Side-chain replacements in a minibinder against a ribosomal protein acetyltransferase

The target is [ribosomal protein bS18]-alanine N-acetyltransferase from Clostridiaceae.

Target sequence: MHNIEYMTDKDINDVYNINLQSLKNPWSMESLKSELHNNKAKYVVCKDQSGTVLGFGGMWIIYGEGNVTNIAVAKEARRCGVGTKILNSLVSICKGEGADAMTLEVRESNTAAISLYEKSGFVSCGLRKNFYSNPIENAVIMWNYNINSME

Starting binder: MDEEAKKRLREITRELLDELAEAVKKGDDELVDEVLEKAKEKVKEVLKDPDAVEELVDFFRIMKDTLKNNPKLQAVGRVNTQYKIGAPVQQ

Co-folded model of the target and the binder:
Amino acid sequence: MHNIEYMTDKDINDVYNINLQSLKNPWSMESLKSELHNNKAKYVVCKDQSGTVLGFGGMWIIYGEGNVTNIAVAKEARRCGVGTKILNSLVSICKGEGADAMTLEVRESNTAAISLYEKSGFVSCGLRKNFYSNPIENAVIMWNYNINSME
Amino acid sequence: MDEEAKKRLREITRELLDELAEAVKKGDDELVDEVLEKAKEKVKEVLKDPDAVEELVDFFRIMKDTLKNNPKLQAVGRVNTQYKIGAPVQQ
């Protein structure tokens, strides 16, 4: 059984390690700590029964729009539904905040993430050429305008 | 708040975050401060509620620190893109 919690200072070292392991352009420790105090940011962690952090994710909610910043799952915990649990919790937080929509960017080659987002109601709406670096890659822009119609 | 005001604020926020990211990329602290002051003045032009103005200004202050402390966020173009914040698709 996996549990979703709001991210706290106690999680930050584990979150930083997952960030380094899983993101091609990881955030600095200082930026992750700063997000805990960002009034527009909402960050969560997914933990197993022993309290081990399996993944994290977050977003900025700006004038009724949730802007997903990161969703990352530890290598050992992939394909266990952790990414889905994190994404669904972010959608639920947006609903509770009265947000109208959510949006994100994702590497065009990341078909697993794109599939996950599509199952959660996100739709591909555009392409940003050479948006990512290391390596250079297009971003698929996705929106979910139906978050208030979801359970 | 009406939908046109929300749209303008999303656009203003996107533009100002892009300007902040560019100023941080240049390492120009005076330019960063100028962008933050511009943000305060532009927000006042759109928002009528002084408490709402303060909340948005506080967000820009936090984002200044986030951008200064995370050069890789600048490199991935998270705040340097027209599509990160407030870019709805009309279909």
């Amino acid at each position: 059984m996996h549990n979703i919690e709001y991210m706290t200072d106690k999680d930050i070292n584990d979150v930083y390690n997952i960030n380094l392991q899983s993101l091609k352009n990881p955030w600095s420790m200082e930026s992750l700590k700063s997000e805990l105090h960002n009034n527009k940011a909402k960050y969560v962690v997914c933990k197993d029964q022993s309290g081990t952090v399996l993944g994290f994710g977050g977003m900025w909610i700006i004038y009724g729009e949730g802007n997903v910043t990161n969703i990352a799952v530890a290598k050992e915990a992939r394909r266990c539904g952790v990414g889905t649990k994190i994404l669904n919790s972010l959608v639920s937080i947006c609903k509770g905040e009265g947000a109208d929509a959510m949006t994100l960017e994702v590497r065009e080659s990341n078909t697993a993430a794109i599939s996950l987002y599509e199952k959660s109601g996100f739709v591909s709406c555009g392409l940003r050429k050479n948006f990512y670096s290391n390596p250079i890659e297009n971003a698929v822009i996705m929106w979910n305008y139906n978050i208030n119609s979801m359970e | 708040m009406d939908e046109e005001a929300k749209k303008r604020l999303r656009e203003i926020t996107r533009e100002l975050l892009d300007e902040l990211a560019e100023a941080v990329k240049k390492g120009d602290d005076e330019l960063v401060d100028e962008v933050l002051e511009k943000a305060k003045e532009k927000v006042k032009e759109v928002l009528k509620d002084p408490d709402a103005v303060e909340e948005l200004v506080d967000f820009f202050r936090i984002m200044k620190d986030t951008l200064k402390n995370n050069p890789k966020l600048q490199a991935v173009g998270r705040v340097n893109t027209q599509y990160k914040i407030g870019a709805p698709v009309q279909q």

All structures and effects here are computed by a model, not measured.

1. What do the binder replacements K6->T, K72->R and G86->K do? Prediction: The variant is less likely to bind, by the model, so the starting design remains the parent. K6, in helix 1, forms a salt bridge with target D100 that threonine cannot make, while the loop residues K72 and G86 make little contact. The variant cannot be placed reliably, leaving the cause open.

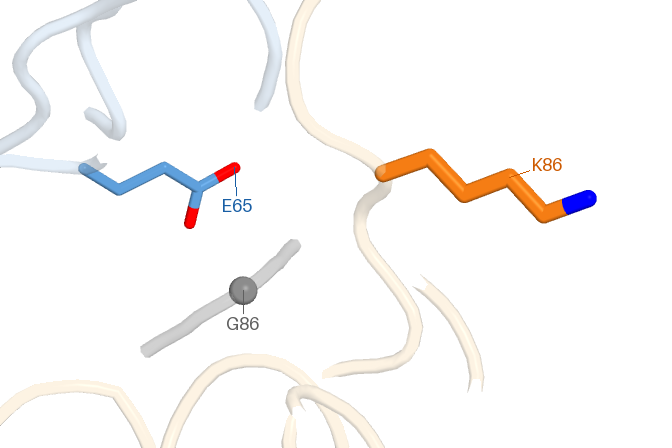
G86->K is overlaid on the parent's pose near target E65, with the old side chain gray, the new one orange and target residues blue. Only one of the repeated predictions is pictured each time, with dashes for its possible hydrogen bonds; a bond that most other predictions lack is treated as absent in the text.

2. How does N70->D, in the loop after helix 3, fare? Prediction: It is far superior by the score and becomes the parent. Asparagine lies against target W27 and hydrogen-bonds to S31. In a shifted pose, aspartate keeps both and adds hydrogen bonds to the side chain and backbone of target S28. A carboxylate probably suits this cluster of donors.

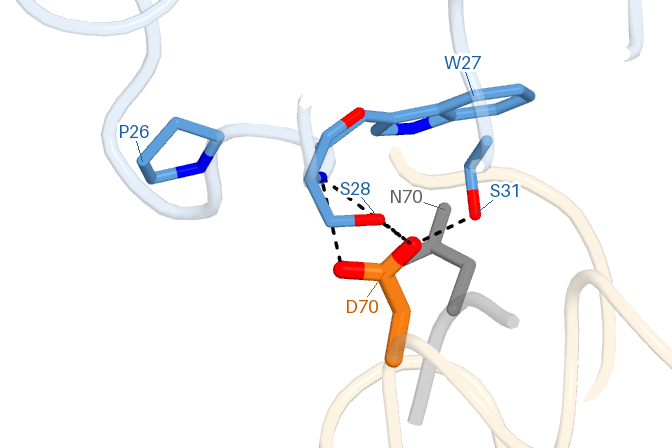
N70->D is shown with target P26, W27, S28 and S31.

3. What follows from T66->I and V79->F? Prediction: The pair is expected to boost binding greatly and is carried forward. In helix 3, T66 only grazes the target, whereas isoleucine rests against target S31 and S34. Loop residue 79 keeps its contact with target W60, and as the pose shifts, binder R78 reaches target F131. Fuller nonpolar packing may explain the gain, though the credit cannot be divided.

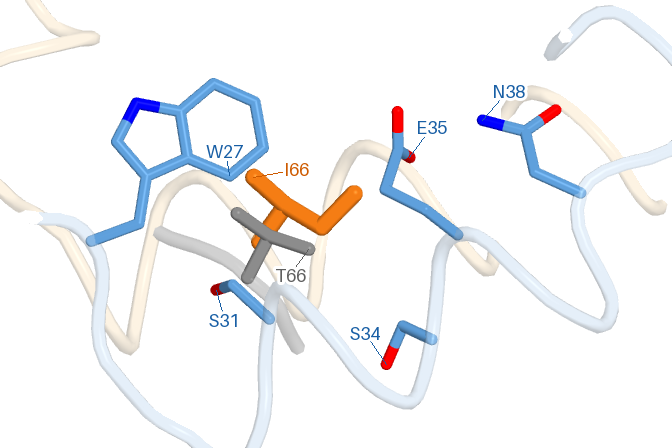
T66->I is shown with target W27, S31, S34, E35 and N38.

4. What is the effect of G77->L in the loop? Prediction: The design is inferior by the score, and the parent stays. Leucine reaches target W60, but the pose shifts, losing glycine's backbone hydrogen bond to target R128 and binder R78's contact with target F131. The loop may need glycine's flexibility.

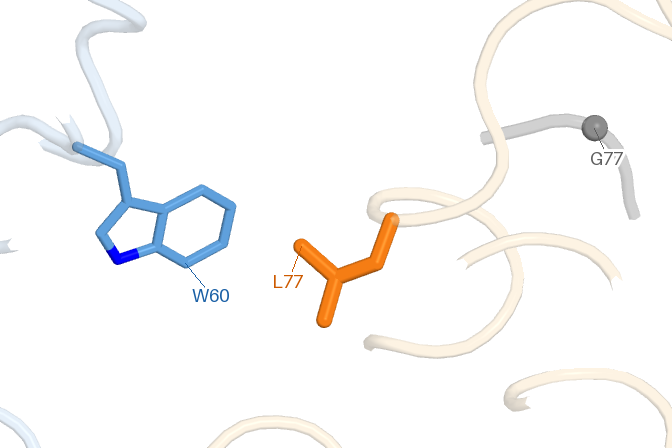
G77->L is shown near target W60, with the parent overlaid on the new pose.

5. What happens with R10->I, R14->I and K72->P? Prediction: Binding is much less likely, by the model, and the set is dropped. Both helix 1 arginines form salt bridges with target E65, and R10 also pairs with target D100. K72 hydrogen-bonds to the backbone of target P26. The new side chains cannot supply such polar bonds, a plausible cause, but no dependable pose emerges to confirm it.

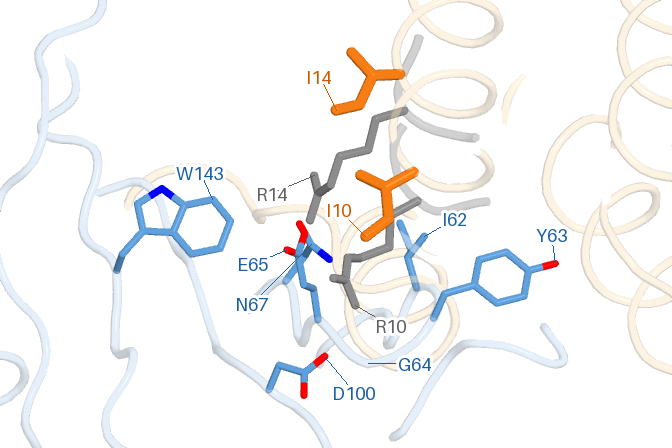
R10->I and R14->I are overlaid on the parent's pose near target I62, Y63, E65, N67 and D100.

6. How does the loop replacement Y83->F compare? Prediction: It is about level by the score, so the parent stands. Tyrosine sits against target G126 and I141, while phenylalanine only brushes target R128, and binder P88 gains contact with target C125. The hydroxyl appears dispensable.

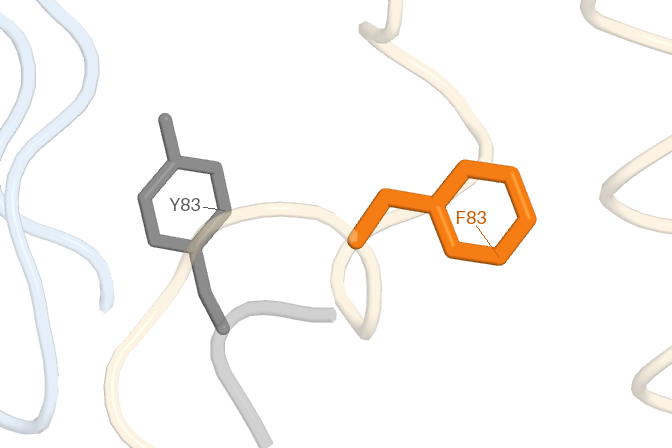
Y83->F is shown with the parent overlaid on the new pose and no target residue close enough to draw.

7. What does D70->N do to this parent? Prediction: It is predicted to diminish binding sharply, so aspartate stays. In a shifted pose, asparagine still meets target W27 and hydrogen-bonds to S31 and the S28 backbone, but loses the bond to the S28 side chain. With step 2, this suggests that the carboxylate matters, since the two residues are nearly the same size.

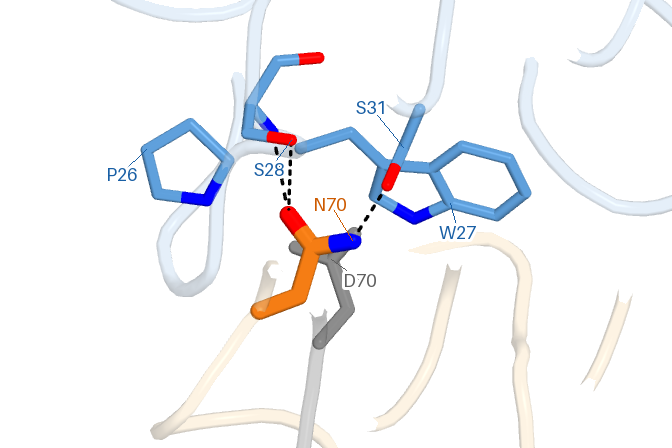
D70->N is shown with target P26, W27, S28 and S31.

8. What comes of K6->M, K72->Y and K84->N? Prediction: The variant is about as likely to bind, by the model, and is not adopted. Methionine keeps the contact with target Y63 but gives up the D100 salt bridge. Y72 lies along target N25 and P26, hydrogen-bonding to the N25 backbone and W27, and loop residue 84 loses a marginal contact. The pose shifts, and gains and losses may cancel.

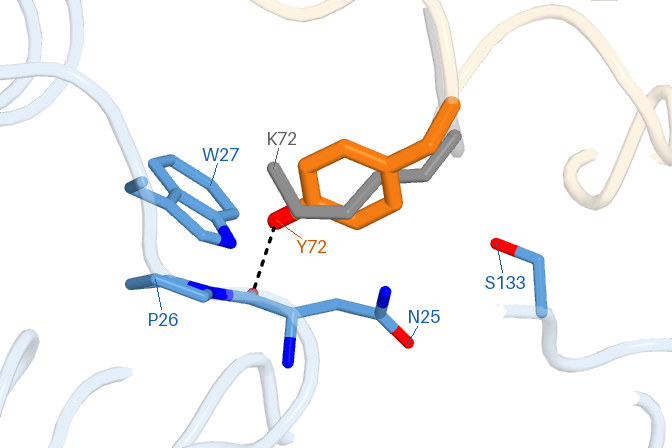
K72->Y is shown with target N25, P26, W27 and S133.

9. Where do I66->Y, R78->E and Y83->L lead? Prediction: The result is far inferior by the score and is discarded. In the parent, I66 fits against target S31 and S34, R78 forms a salt bridge with target E105, and Y83 touches target G126 and I141. Tyrosine could crowd position 66 and glutamate could repel E105, but the variant's placement is too uncertain to tell.

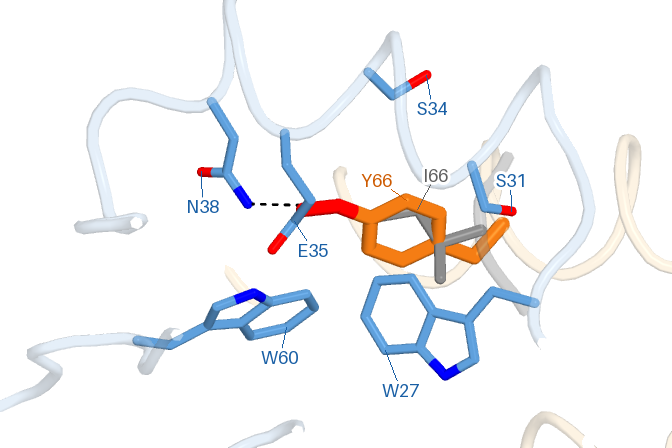
I66->Y is shown with target W27, S31, S34, E35, N38 and W60.

10. How does I62->Y in binder helix 3 perform? Prediction: A large drop in binding is expected, and the parent is kept. Isoleucine touches target N38, and tyrosine adds hydrogen bonds to target S34 and E35. However, the pose moves, parting binder D70 from target W27 and binder Y83 from target I141. The bulky ring may gain local bonds at the expense of the wider fit.

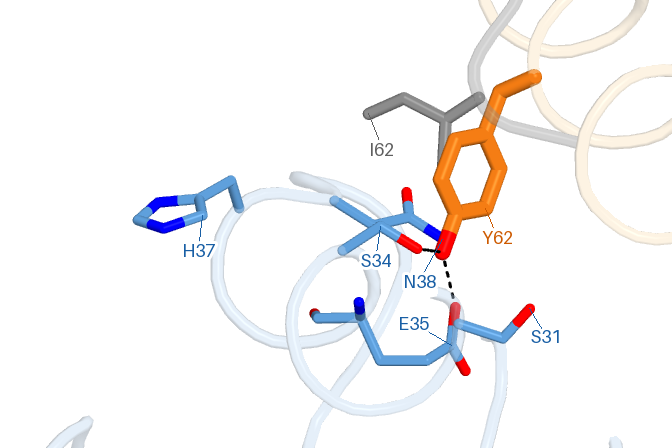
I62->Y is shown with target S31, S34, E35, H37 and N38.

11. What do E3->N, L17->F and K84->M bring? Prediction: The design is less likely to bind, by the model, and is set aside. In helix 1, N3 removes a like charge near target D100, and residue 17 has no stable target contact in either form. M84 loses lysine's faint touch on target W143 and Y145. The pose shifts, but these contacts do not explain the loss.

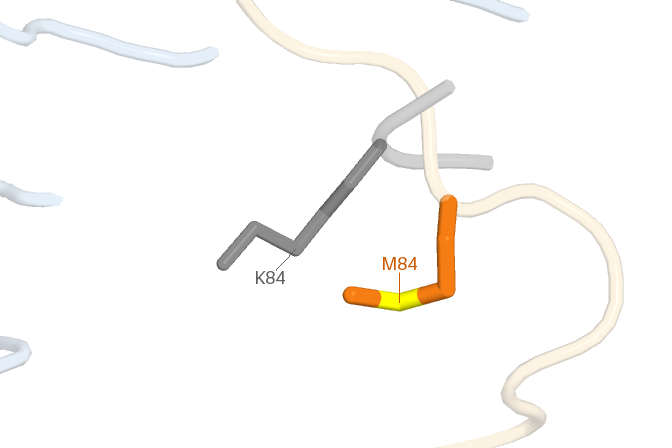
K84->M is shown with the parent overlaid on the new pose and no target residue close enough to draw.

12. What is the outcome of R14->W, L31->R and I62->V? Prediction: The trio is superior by the score and becomes the parent. Residue 14 trades a salt bridge with target E65 and a hydrogen bond to N67 for ring contacts with target W60, I62 and N67. The pose shifts, and binder V62 meets target S34 as well as N38. Residue 31, in helix 2, makes no lasting target contact. Better packing is plausible, though no replacement is isolated.

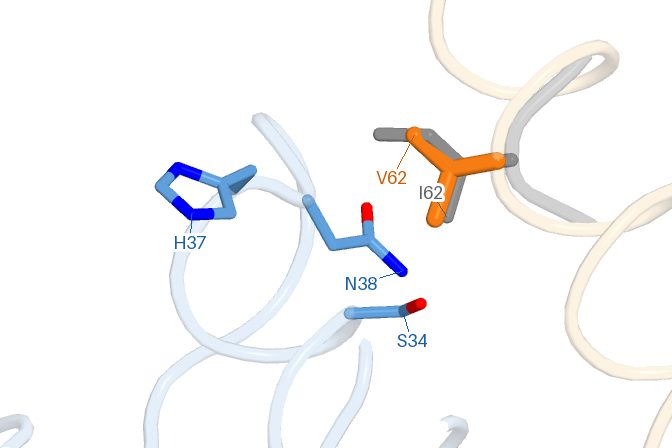
I62->V is shown with target S34, H37 and N38.

13. How does I66->V turn out? Prediction: This replacement is predicted to diminish binding greatly, and isoleucine is retained. I66 lies against target S31, S34 and E35, with a backbone hydrogen bond to S31. In a shifted pose, valine keeps only the packing against S31. One carbon shorter, it apparently cannot span this stretch of target helix.

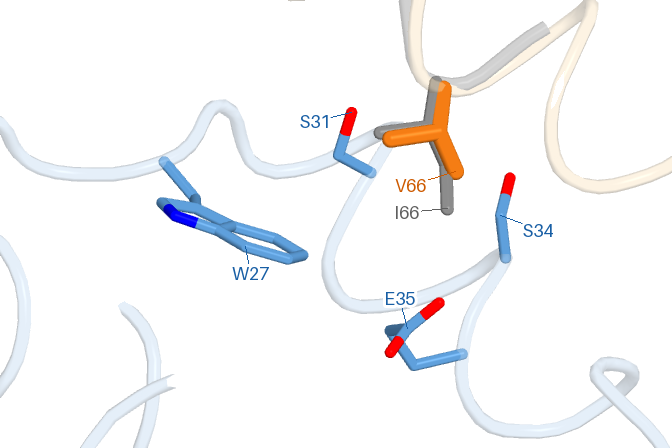
I66->V is shown with target W27, S31, S34 and E35.

14. What about V89->E, near the binder's C-terminus? Prediction: The score shows essentially no difference, and the parent stands. Neither valine nor glutamate holds a contact with the target, which probably explains why the added charge is tolerated.

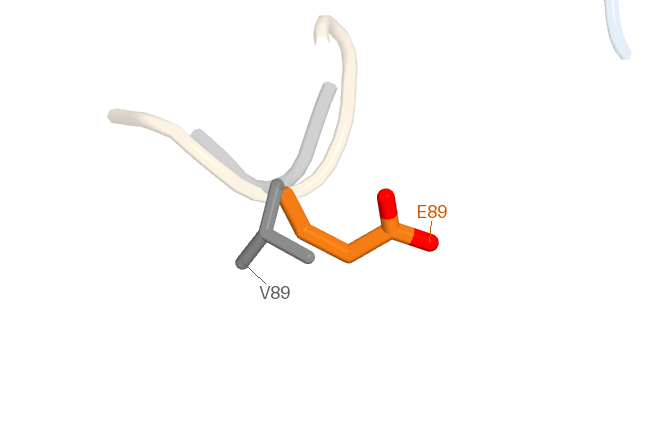
V89->E is shown with no target residue close enough to draw.

15. What results from R10->A, E55->V and F59->H? Prediction: The variant is far less likely to bind, by the model, and is rejected. Alanine cannot reproduce R10's salt bridge with target E65 or its side-chain hydrogen bonding at target Y63. In helix 3, E55 contacts target N39, and F59 nestles among target N38, K40 and I62. With no trustworthy pose, blame cannot be assigned, though R10 is also replaced in step 5.

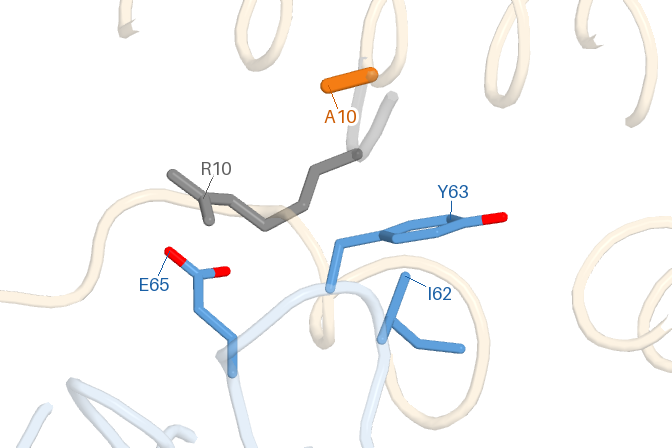
R10->A is overlaid on the parent's pose near target I62, Y63 and E65.

16. What do T13->V and V89->E do together? Prediction: Expected binding is about unchanged, so the parent remains. In helix 1, valine keeps threonine's contact with target I62 and adds Y63, while E89 again has no steady partner. Position 13 seems to accept either small branched residue.

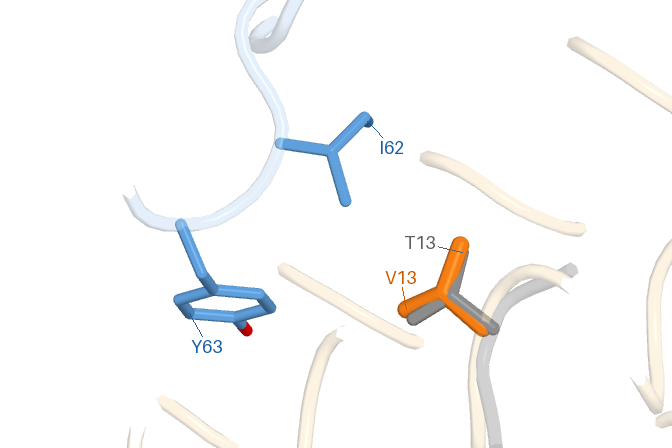
T13->V is shown with target I62 and Y63.

The best design overall comes from step 12 and carries R14->W, L31->R, I62->V, T66->I, N70->D and V79->F. It is far superior to the start by the score, with a confidently modelled interface.

Final binder: MDEEAKKRLREITWELLDELAEAVKKGDDERVDEVLEKAKEKVKEVLKDPDAVEELVDFFRVMKDILKNDPKLQAVGRFNTQYKIGAPVQQ

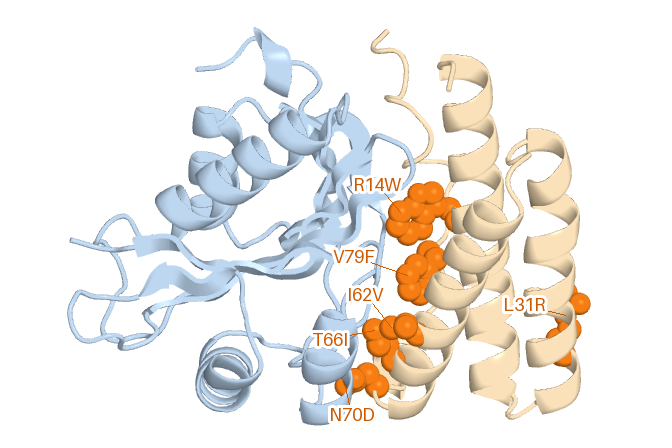
The final complex shows the target in pale blue, the binder in pale orange and the side chains that differ from the start as orange spheres.

The predictions most clearly favor aspartate at binder position 70, accepting hydrogen bonds from target S28 and S31, and isoleucine at 66, spanning target S31, S34 and E35. They also favor a compact aliphatic residue at binder 62 and a flexible glycine at 77. With less certainty, since these positions change only in groups, they favor aromatic rings at binder 14 and 79 against target W60, keeping binder R10 beside target Y63 and E65, and keeping binder F59 against target N38, K40 and I62.

By the model, the replacements to avoid are asparagine at binder 70, valine at 66, tyrosine at 62 and leucine at 77. Reversing the charge of binder R78 near target E105 is also suspect. Binder positions 13, 83 and 89 tolerate valine, phenylalanine and glutamate, respectively, with no predicted gain.